# Side-chain swaps in a nanobody against an FMN-binding domain

An aspartate on a loop of the target, an FMN-binding domain-containing protein from Actinomycetes, stood out at this site: the starting nanobody met it with a salt bridge, a hydrogen bond and close packing. All structures and outcomes described here were computed, and none was verified in the laboratory.

Target sequence: MTGTATGRVSSTPYGPVQVAVTMVKGRITGIRALRTPTDAARSRQIAAMAVPRLTREALDAQGAGIDAVSGASYTSQGYVQSLQSALDRAGARAH

Starting nanobody: DVQLQASGGGSVQAGGSLRLSCVASQNISRFPNMGWYRQVPGSQRERVALILGTVTTYAGSVEGRFTISRDNAKNSIYLQMNNLKPEDSAVYYCRAGDDTDYWGQGTQVTVSS

Predicted structure:
């Protein structure tokens, strides 16, 4: 599968998380955070710290099977759930 | 404010099974992050199994042999370890949390050949 798939929005107590995945021939080449918790300064700070780490882990793992970032369990949950849904959508489109 | 008590370790021959338990002092139904990690002296702690939201992940070395689960009614998470190998010997730690990480004290697993 080559192209971009957008994950479902994942709700957290701090706000929504949504990512899109870019794939080339079944390999993840990029992940973009479309939504992160940004309404409160603390939520923005947590996301700014956690999202780059989660992206690096997901690229290394080639999937959503990654570790949570310490201090950012809800952001990590939201990221991983949205990413998995994006990957599921990418697989469904390949039919 | 949340305490995790890990248990169930012990000595077992290769090929055997053990079931680790981790009991939380509070309701765990809302924790987004629950998992088991292990550490051999002199090495970094490694992820063994993780439930993160709706996604469950295993280290490649244990996939197919270990199963993580949780029982919200008992405030517990478990690690069923089957077909144990000597390289599985380590101290096993449970982890759970929200934006604060909580760790158990650890339980020793020793697998003899």
């Amino acid at each position: 599968m080559t192209g971009t798939a957008t994950g479902r929005v994942s709700s957290t107590p701090y706000g929504p998380v949504q990512v899109a995945v870019t794939m080339v021939k079944g390999r993840i080449t990029g992940i973009r955070a479309l939504r992160t918790p940004t309404d409160a300064a603390r939520s923005r700070q947590i996301a700014a710290m956690a999202v780059p780490r989660l992206t690096r882990e997901a690229l290394d793992a080639q999937g959503a099977g990654i570790d949570a970032v310490s201090g950012a369990s809800y952001t990590s949950q939201g990221y991983v759930q949205s990413l998995q849904s994006a990957l599921d959508r990418a697989g469904a489109r390949a039919h | 404010d949340v305490q995790l008590q890990a248990s169930g370790g012990g000595s077992v021959q290769a090929g055997g099974s053990l079931r680790l338990s981790c009991v939380a002092s509070q309701n765990i139904s809302r924790f987004p992050n629950m998992g088991w990690y292990r550490q051999v002296p002199g090495s970094q702690r490694e992820r063994v199994a993780l439930i993160l939201g709706t996604v469950t992940t295993y280290a490649g070395s244990v996939e197919g042999r270990f199963t993580i689960s949780r029982d919200n009614a008992k405030n517990s998470i478990y690690l069923q370890m089957n077909n144990l190998k000597p390289e599985d010997s380590a101290v096993y730690y449970c982890r759970a949390g929200d934006d604060t990480d909580y760790w158990g004290q650890g339980t020793q697993v020793t697998v003899s050949s």

Numbering runs sequentially along each chain and follows no antibody convention. The aspartate, Asp67, was held by the nanobody's Arg95, Tyr37 and Leu50. Of the nanobody's binding loops, CDR1 faced the start of a target helix at Ser73 and Tyr74, CDR2 followed that helix to Gln84, and CDR3 reached the target's Tyr14 and Ser70. Each variant made swaps in the incumbent, the best nanobody so far, and was compared with it.

## Isoleucine in place of Arg30, valine in place of Leu52

Arg30 in CDR1 only grazed the target's Tyr74, whereas Leu52 in CDR2 nestled among the target's Ala68, Ser76, Gln77 and Val80. Swapping both brought a large predicted loss. The variant could not be placed reliably on the target. The shorter valine may have left a gap against the helix, though the two swaps were not separated.

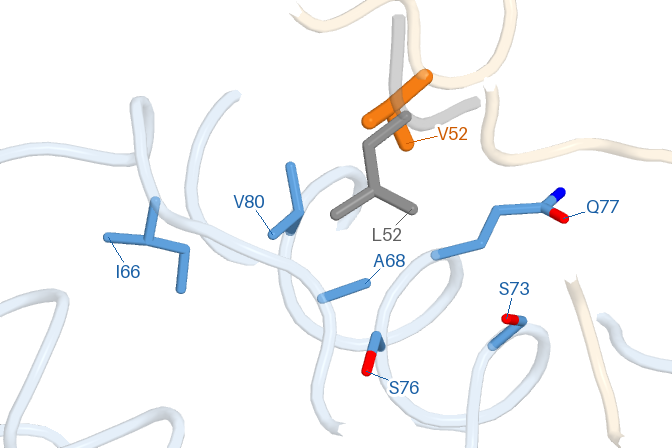
Valine in place of Leu52, overlaid on the earlier pose near Ala68, Ser76, Gln77 and Val80, with the old side chain gray, the new one orange and target residues blue. Throughout, dashed lines are the polar contacts of just the one model drawn; the text goes by what most predictions agree on, which may be fewer bonds.

## Tyrosine in place of Asp99

Asp99 in CDR3 lay against the target's Tyr14 and hydrogen-bonded to it. Tyrosine scored about level, so the incumbent stayed. It kept both interactions and reached the target's Tyr74, while the nanobody's Arg47 met the target's Ile66. Added contact alone was evidently not enough.

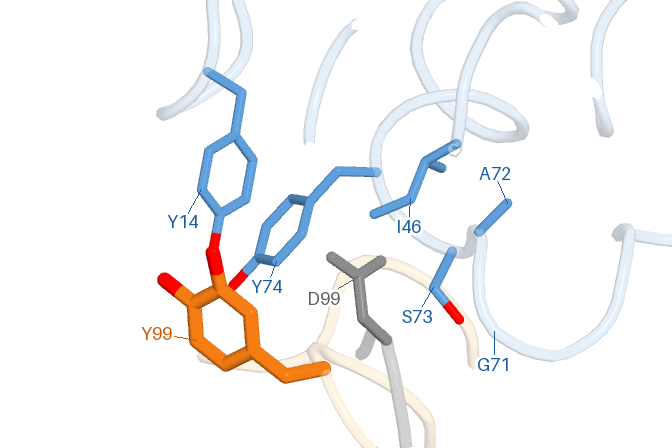
Tyrosine in place of Asp99, beside the target's Tyr14 and Tyr74.

## Methionine in place of Leu50

Leu50 in CDR2 rested on the target's Asp67. The methionine variant was far inferior by the score and had no dependable binding arrangement. Methionine is also hydrophobic but is longer and more flexible, so leucine's compact shape probably mattered.

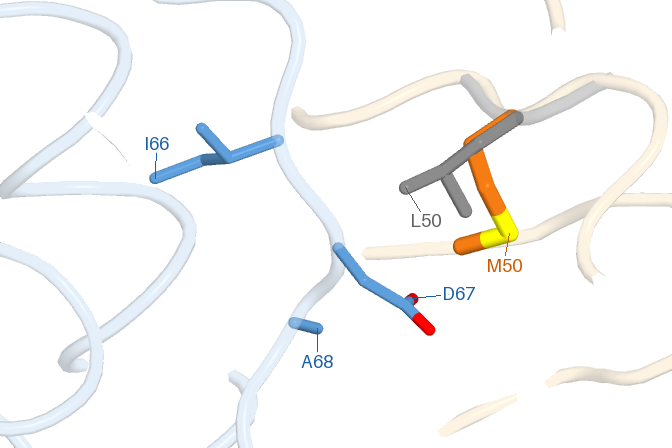
Methionine in place of Leu50, near the target's Ile66, Asp67 and Ala68.

## Serine in place of Thr57

Thr57 in CDR2 touched the target's Gly65. Serine gave a predicted gain and was carried forward. The same contact persisted, leaving the cause unclear, though shedding a methyl group may have eased the fit against the loop.

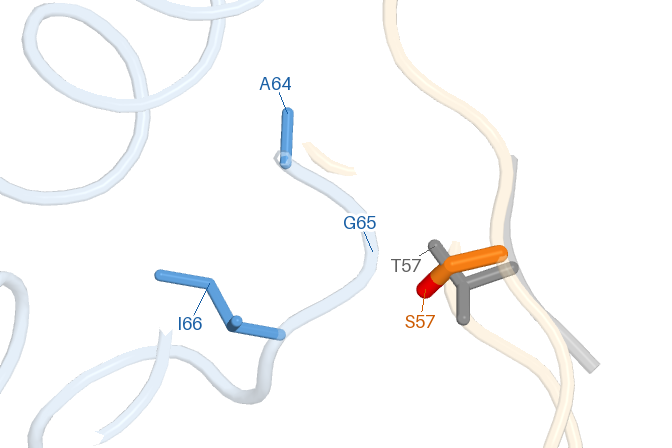
Serine in place of Thr57, by the target's Ala64, Gly65 and Ile66.

## Isoleucine in place of Asp98

Asp98 in CDR3 leaned on the target's Tyr74, and its backbone hydrogen-bonded to the target's Ser73. A predicted loss followed this swap. Isoleucine preserved both interactions, but the nanobody's Asp99 no longer packed against the target's Tyr14, hinting that the branched side chain had shifted the loop.

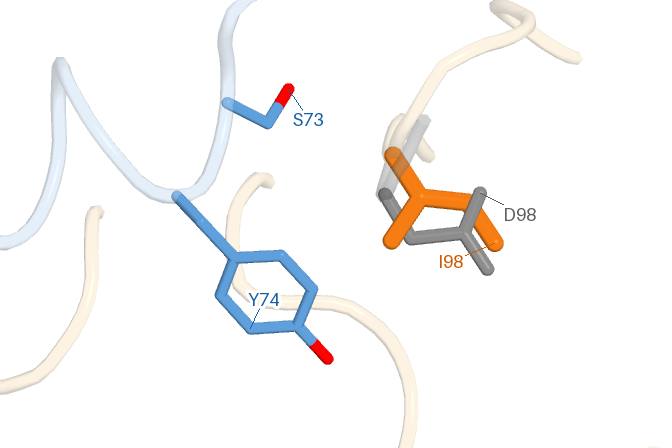
Isoleucine in place of Asp98, with the target's Ser73 and Tyr74.

## Tyrosine in place of Thr54

Thr54 in CDR2 sat against the target's Gln81 and made a backbone hydrogen bond to it. The result was essentially a tie, and threonine remained. Tyrosine added a hydrogen bond to the Gln81 backbone and contact with the target's Gln84, perhaps only enough to repay the cost of displacing water from these polar groups.

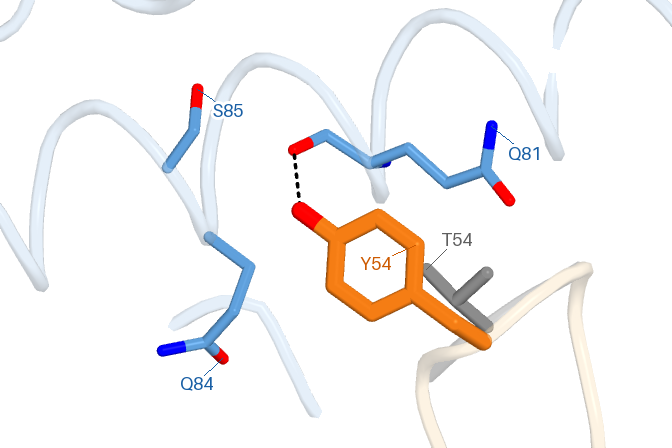
Tyrosine in place of Thr54, alongside the target's Gln81, Gln84 and Ser85.

## Serine in place of Asp98

The incumbent's Asp98 still engaged the target's Ser73 and Tyr74. Serine proved inferior by the score. The contacts were unchanged and offered no explanation, but being small and polar apparently did not suffice here.

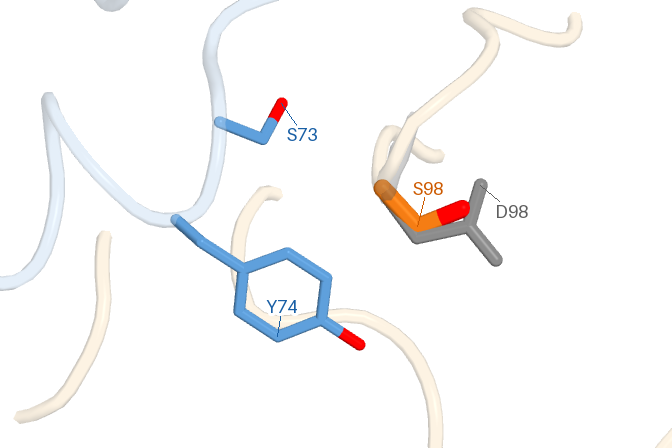
Serine in place of Asp98, near the target's Ser73 and Tyr74.

## Threonine in place of both Arg30 and Asp99

Arg30 lay at the fringe of the target's Tyr74, and Asp99 hydrogen-bonded to the target's Tyr14. The double swap was superior by the score and became the incumbent. Thr30 stayed peripheral. Thr99 gave up the hydrogen bond but lay against both tyrosines, and the nanobody's Asp101 gained a hydrogen bond to the backbone of the target's Gly71. Threonine's methyl group may have suited the aromatic rings, although this variant could not divide the credit.

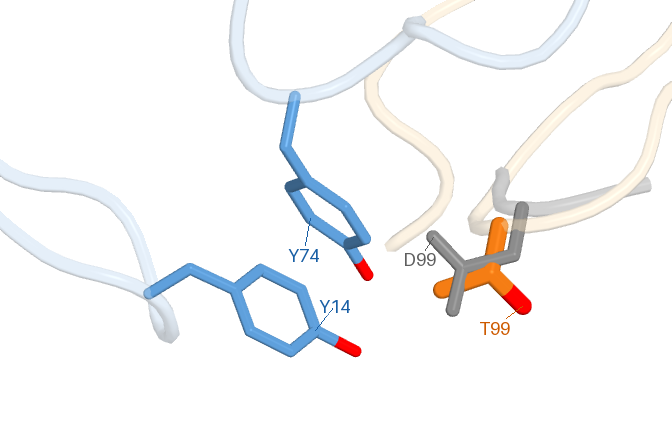
Threonine in place of Asp99, with the target's Tyr14 and Tyr74.

## Asparagine in place of Asp98

This swap removed the charge from Asp98, which touched the target's Tyr74 and bonded through its backbone to the target's Ser73. It produced a predicted gain and joined the incumbent. Asn98 kept the ring contact without the backbone bond. An amide of nearly the same shape plausibly cost less than a carboxylate to shield from water beside the ring.

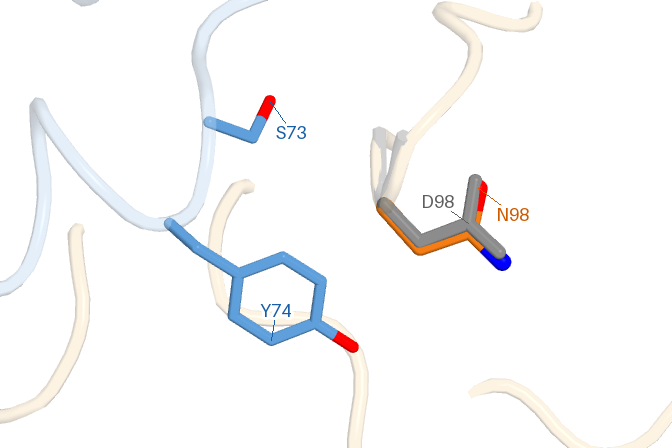
Asparagine in place of Asp98, beside the target's Ser73 and Tyr74.

## Isoleucine in place of Asn98, aspartate in place of Thr99

Both old residues touched the target's Tyr74, and Thr99 also met its Tyr14. Together the swaps gave a predicted loss. Hydrogen bonds returned from the backbone of Ile98 to the target's Ser73 and from Asp99 to Tyr14, but the nanobody's Asp101 lost its bonds to the target's Gly71 and Ser73. That exchange may have left CDR3 less well seated.

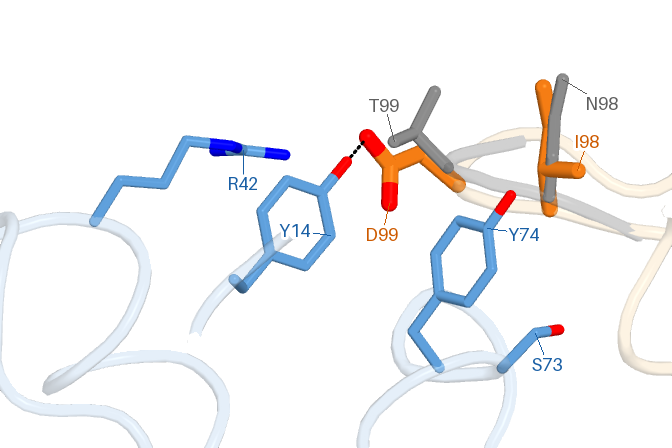
Isoleucine in place of Asn98 and aspartate in place of Thr99, near the target's Tyr14, Arg42, Ser73 and Tyr74.

## Leucine in place of Gly97

Gly97 in CDR3 only brushed the target's Ser73. With leucine the predicted loss was large, and no trustworthy placement emerged. Glycine fits tight spaces and permits unusual backbone angles, and the loop may have needed either property.

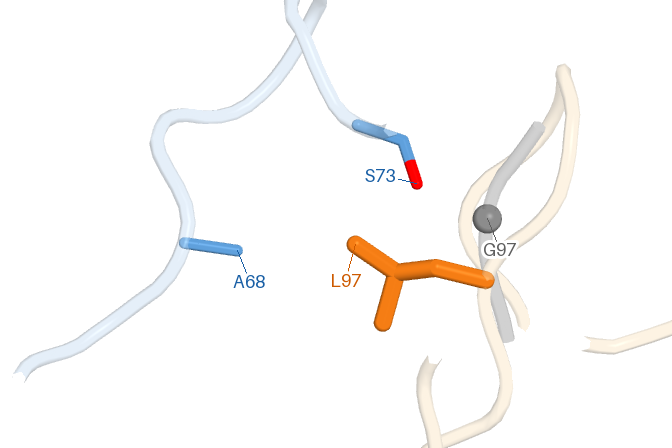
Leucine in place of Gly97, by the target's Ala68 and Ser73.

## Aspartate in place of Asn33

Asn33 in CDR1 hydrogen-bonded to the target's Ser73. Aspartate was far inferior by the score, leaving the nanobody's position uncertain. Its charged side chain cannot donate a hydrogen bond as asparagine can, and it may also have been repelled by the target's Asp67.

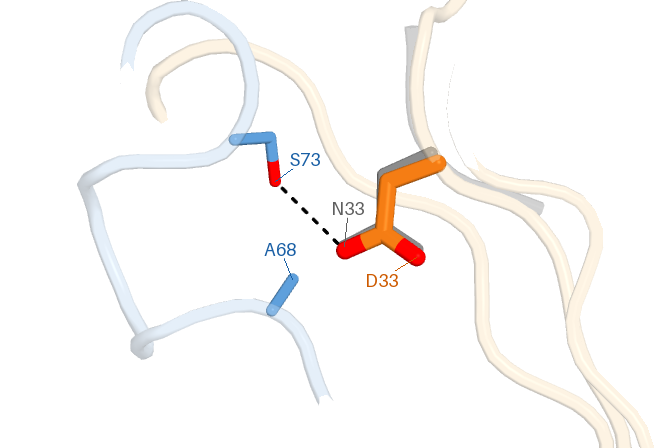
Aspartate in place of Asn33, with the target's Ala68 and Ser73.

## Leucine in place of Gly97, aspartate in place of Thr99

Gly97 skimmed the target's Ser73, while Thr99 spanned the target's Tyr14 and Tyr74. The pair of swaps caused a large predicted loss. Leu97 pressed against Ser73 and made a backbone hydrogen bond to it, and Asp99 bonded to Tyr14. Elsewhere, the nanobody's Pro32, Arg47 and Leu52 lost interactions with the target's Ser73, Gly65 and Ser76, respectively. Given its result alone, leucine probably wedged the surfaces apart.

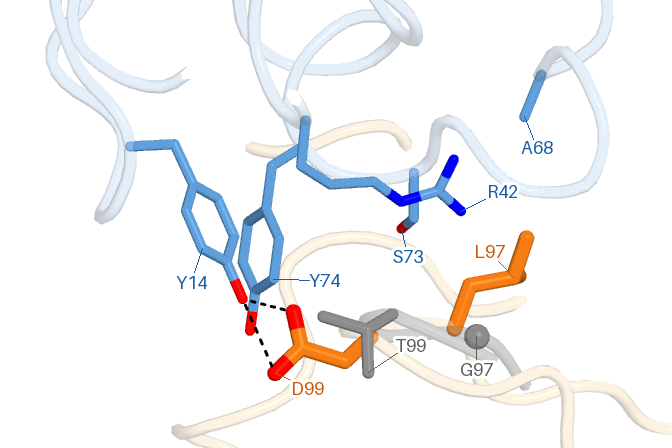
Leucine in place of Gly97 and aspartate in place of Thr99, near the target's Tyr14, Ala68, Ser73 and Tyr74.

## Arginine in place of Thr30

Thr30 scarcely reached the target's Tyr74. Restoring arginine alone gave a predicted loss, showing that threonine contributed. Arginine was just as peripheral, but the nanobody's Asp101 lost its hydrogen bond to the target's Ser73, so the effect may have been indirect.

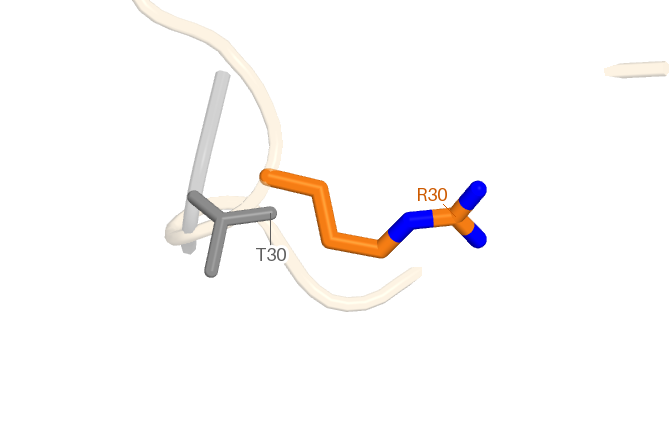
Arginine in place of Thr30, with no target residue near enough to be drawn.

## Isoleucine in place of Asn98

Asn98, resting on the target's Tyr74, was this time swapped alone. The variant was inferior by the score. Isoleucine kept that contact, but the nanobody's Thr99 left both target tyrosines and its Asp101 lost the bond to the target's Gly71. The cost seemed to fall on neighboring residues.

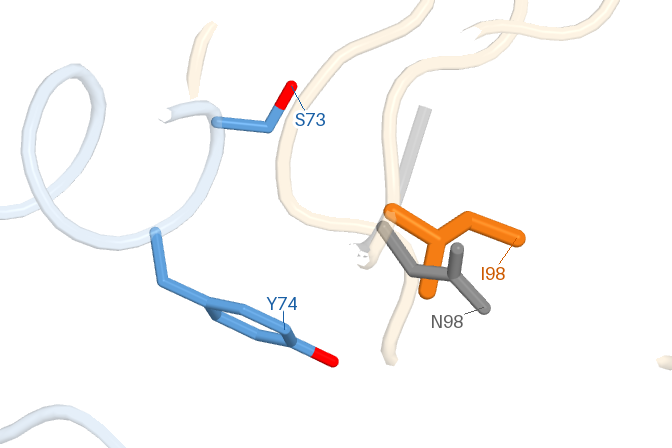
Isoleucine in place of Asn98, beside the target's Ser73 and Tyr74.

## Valine in place of Asn98

A smaller branched side chain replaced Asn98 against the target's Tyr74. The outcome was a predicted loss. Valine made only glancing contact with the target's Ser73 and Tyr74, and the nanobody's Arg47, Thr54 and Thr99 also lost interactions. Branching next to the backbone, as in isoleucine, may have distorted the loop.

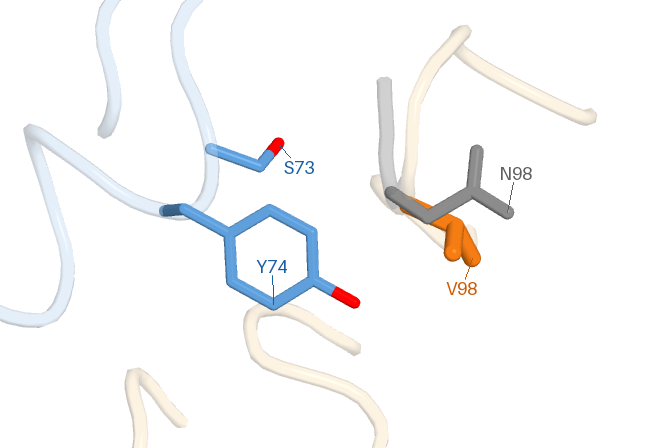
Valine in place of Asn98, near the target's Ser73 and Tyr74.

## Arginine in place of Thr30, aspartate in place of Thr99

Thr30 hardly touched the target, whereas Thr99 lay against its Tyr14 and Tyr74. Reverting both was far inferior by the score. Asp99 regained the Tyr14 hydrogen bond but left Tyr74. The nanobody's Val55 also parted from the target's Gln84, and its Asp101 lost the bond to Ser73. The loss exceeded that from arginine alone, suggesting that Thr99 made its own contribution.

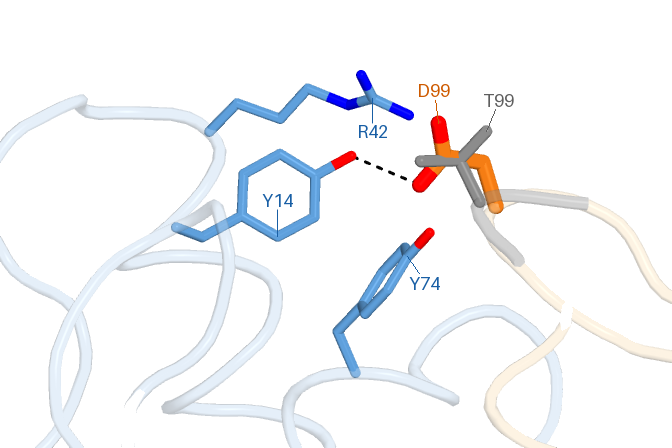
Aspartate in place of Thr99, with the target's Tyr14, Arg42 and Tyr74.

## Arginine in place of Asn98

Here a long, positive side chain replaced Asn98 beside the target's Tyr74. It brought a predicted loss. Arginine still touched the ring, but the nanobody's Thr99 no longer did, and its Asp101 lost the bond to the target's Gly71. The extra bulk possibly crowded CDR3.

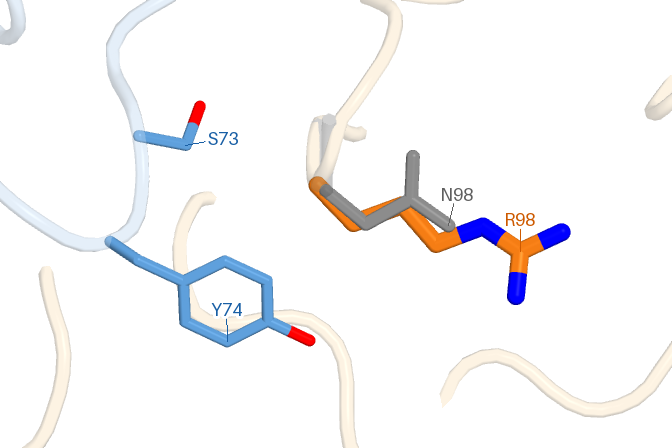
Arginine in place of Asn98, by the target's Ser73 and Tyr74.

## The design with Thr30, Ser57, Asn98 and Thr99

The best design carried threonine in place of Arg30, serine in place of Thr57, asparagine in place of Asp98 and threonine in place of Asp99. It was far superior to the start by the score, and its interface was predicted with moderate confidence.

Final nanobody: DVQLQASGGGSVQAGGSLRLSCVASQNISTFPNMGWYRQVPGSQRERVALILGTVTSYAGSVEGRFTISRDNAKNSIYLQMNNLKPEDSAVYYCRAGNTTDYWGQGTQVTVSS

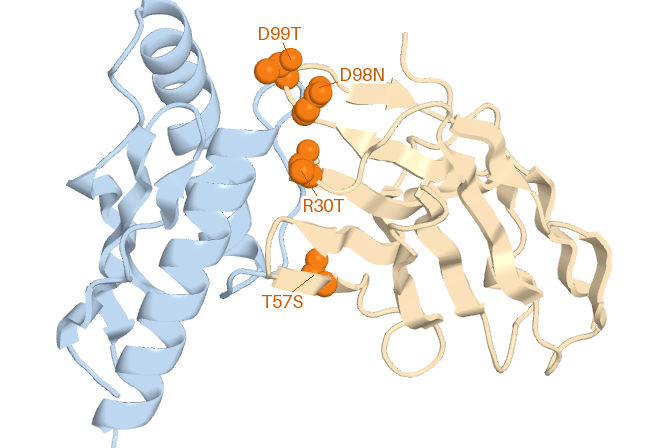
The whole final complex, with the target pale blue, the nanobody pale orange and the side chains that differ from the start as orange spheres.

## What the predictions favored against this target

The predictions favored keeping the target's Asp67 surrounded by the nanobody's Arg95 for a salt bridge, Tyr37 for a hydrogen bond, and Leu50 and Arg47 for packing. Along the target helix, the nanobody's Pro32, Leu52 and Val55 supplied nonpolar surface, while its Asn33 and Asp101 hydrogen-bonded to the target's Ser73. Most of these positions were never swapped alone, so their roles rested mainly on modelled contacts.

Elsewhere on the nanobody, the predictions favored modest, uncharged side chains: threonine at 30, serine at 57 against the target's Gly65, asparagine at 98 against its Tyr74, and threonine at 99 against its Tyr14 and Tyr74. Tyrosine at 54 or 99 added contacts without a predicted gain. The swaps to avoid were methionine at 50, aspartate at 33, leucine in place of Gly97, and serine, charged residues or branched hydrophobic residues at 98.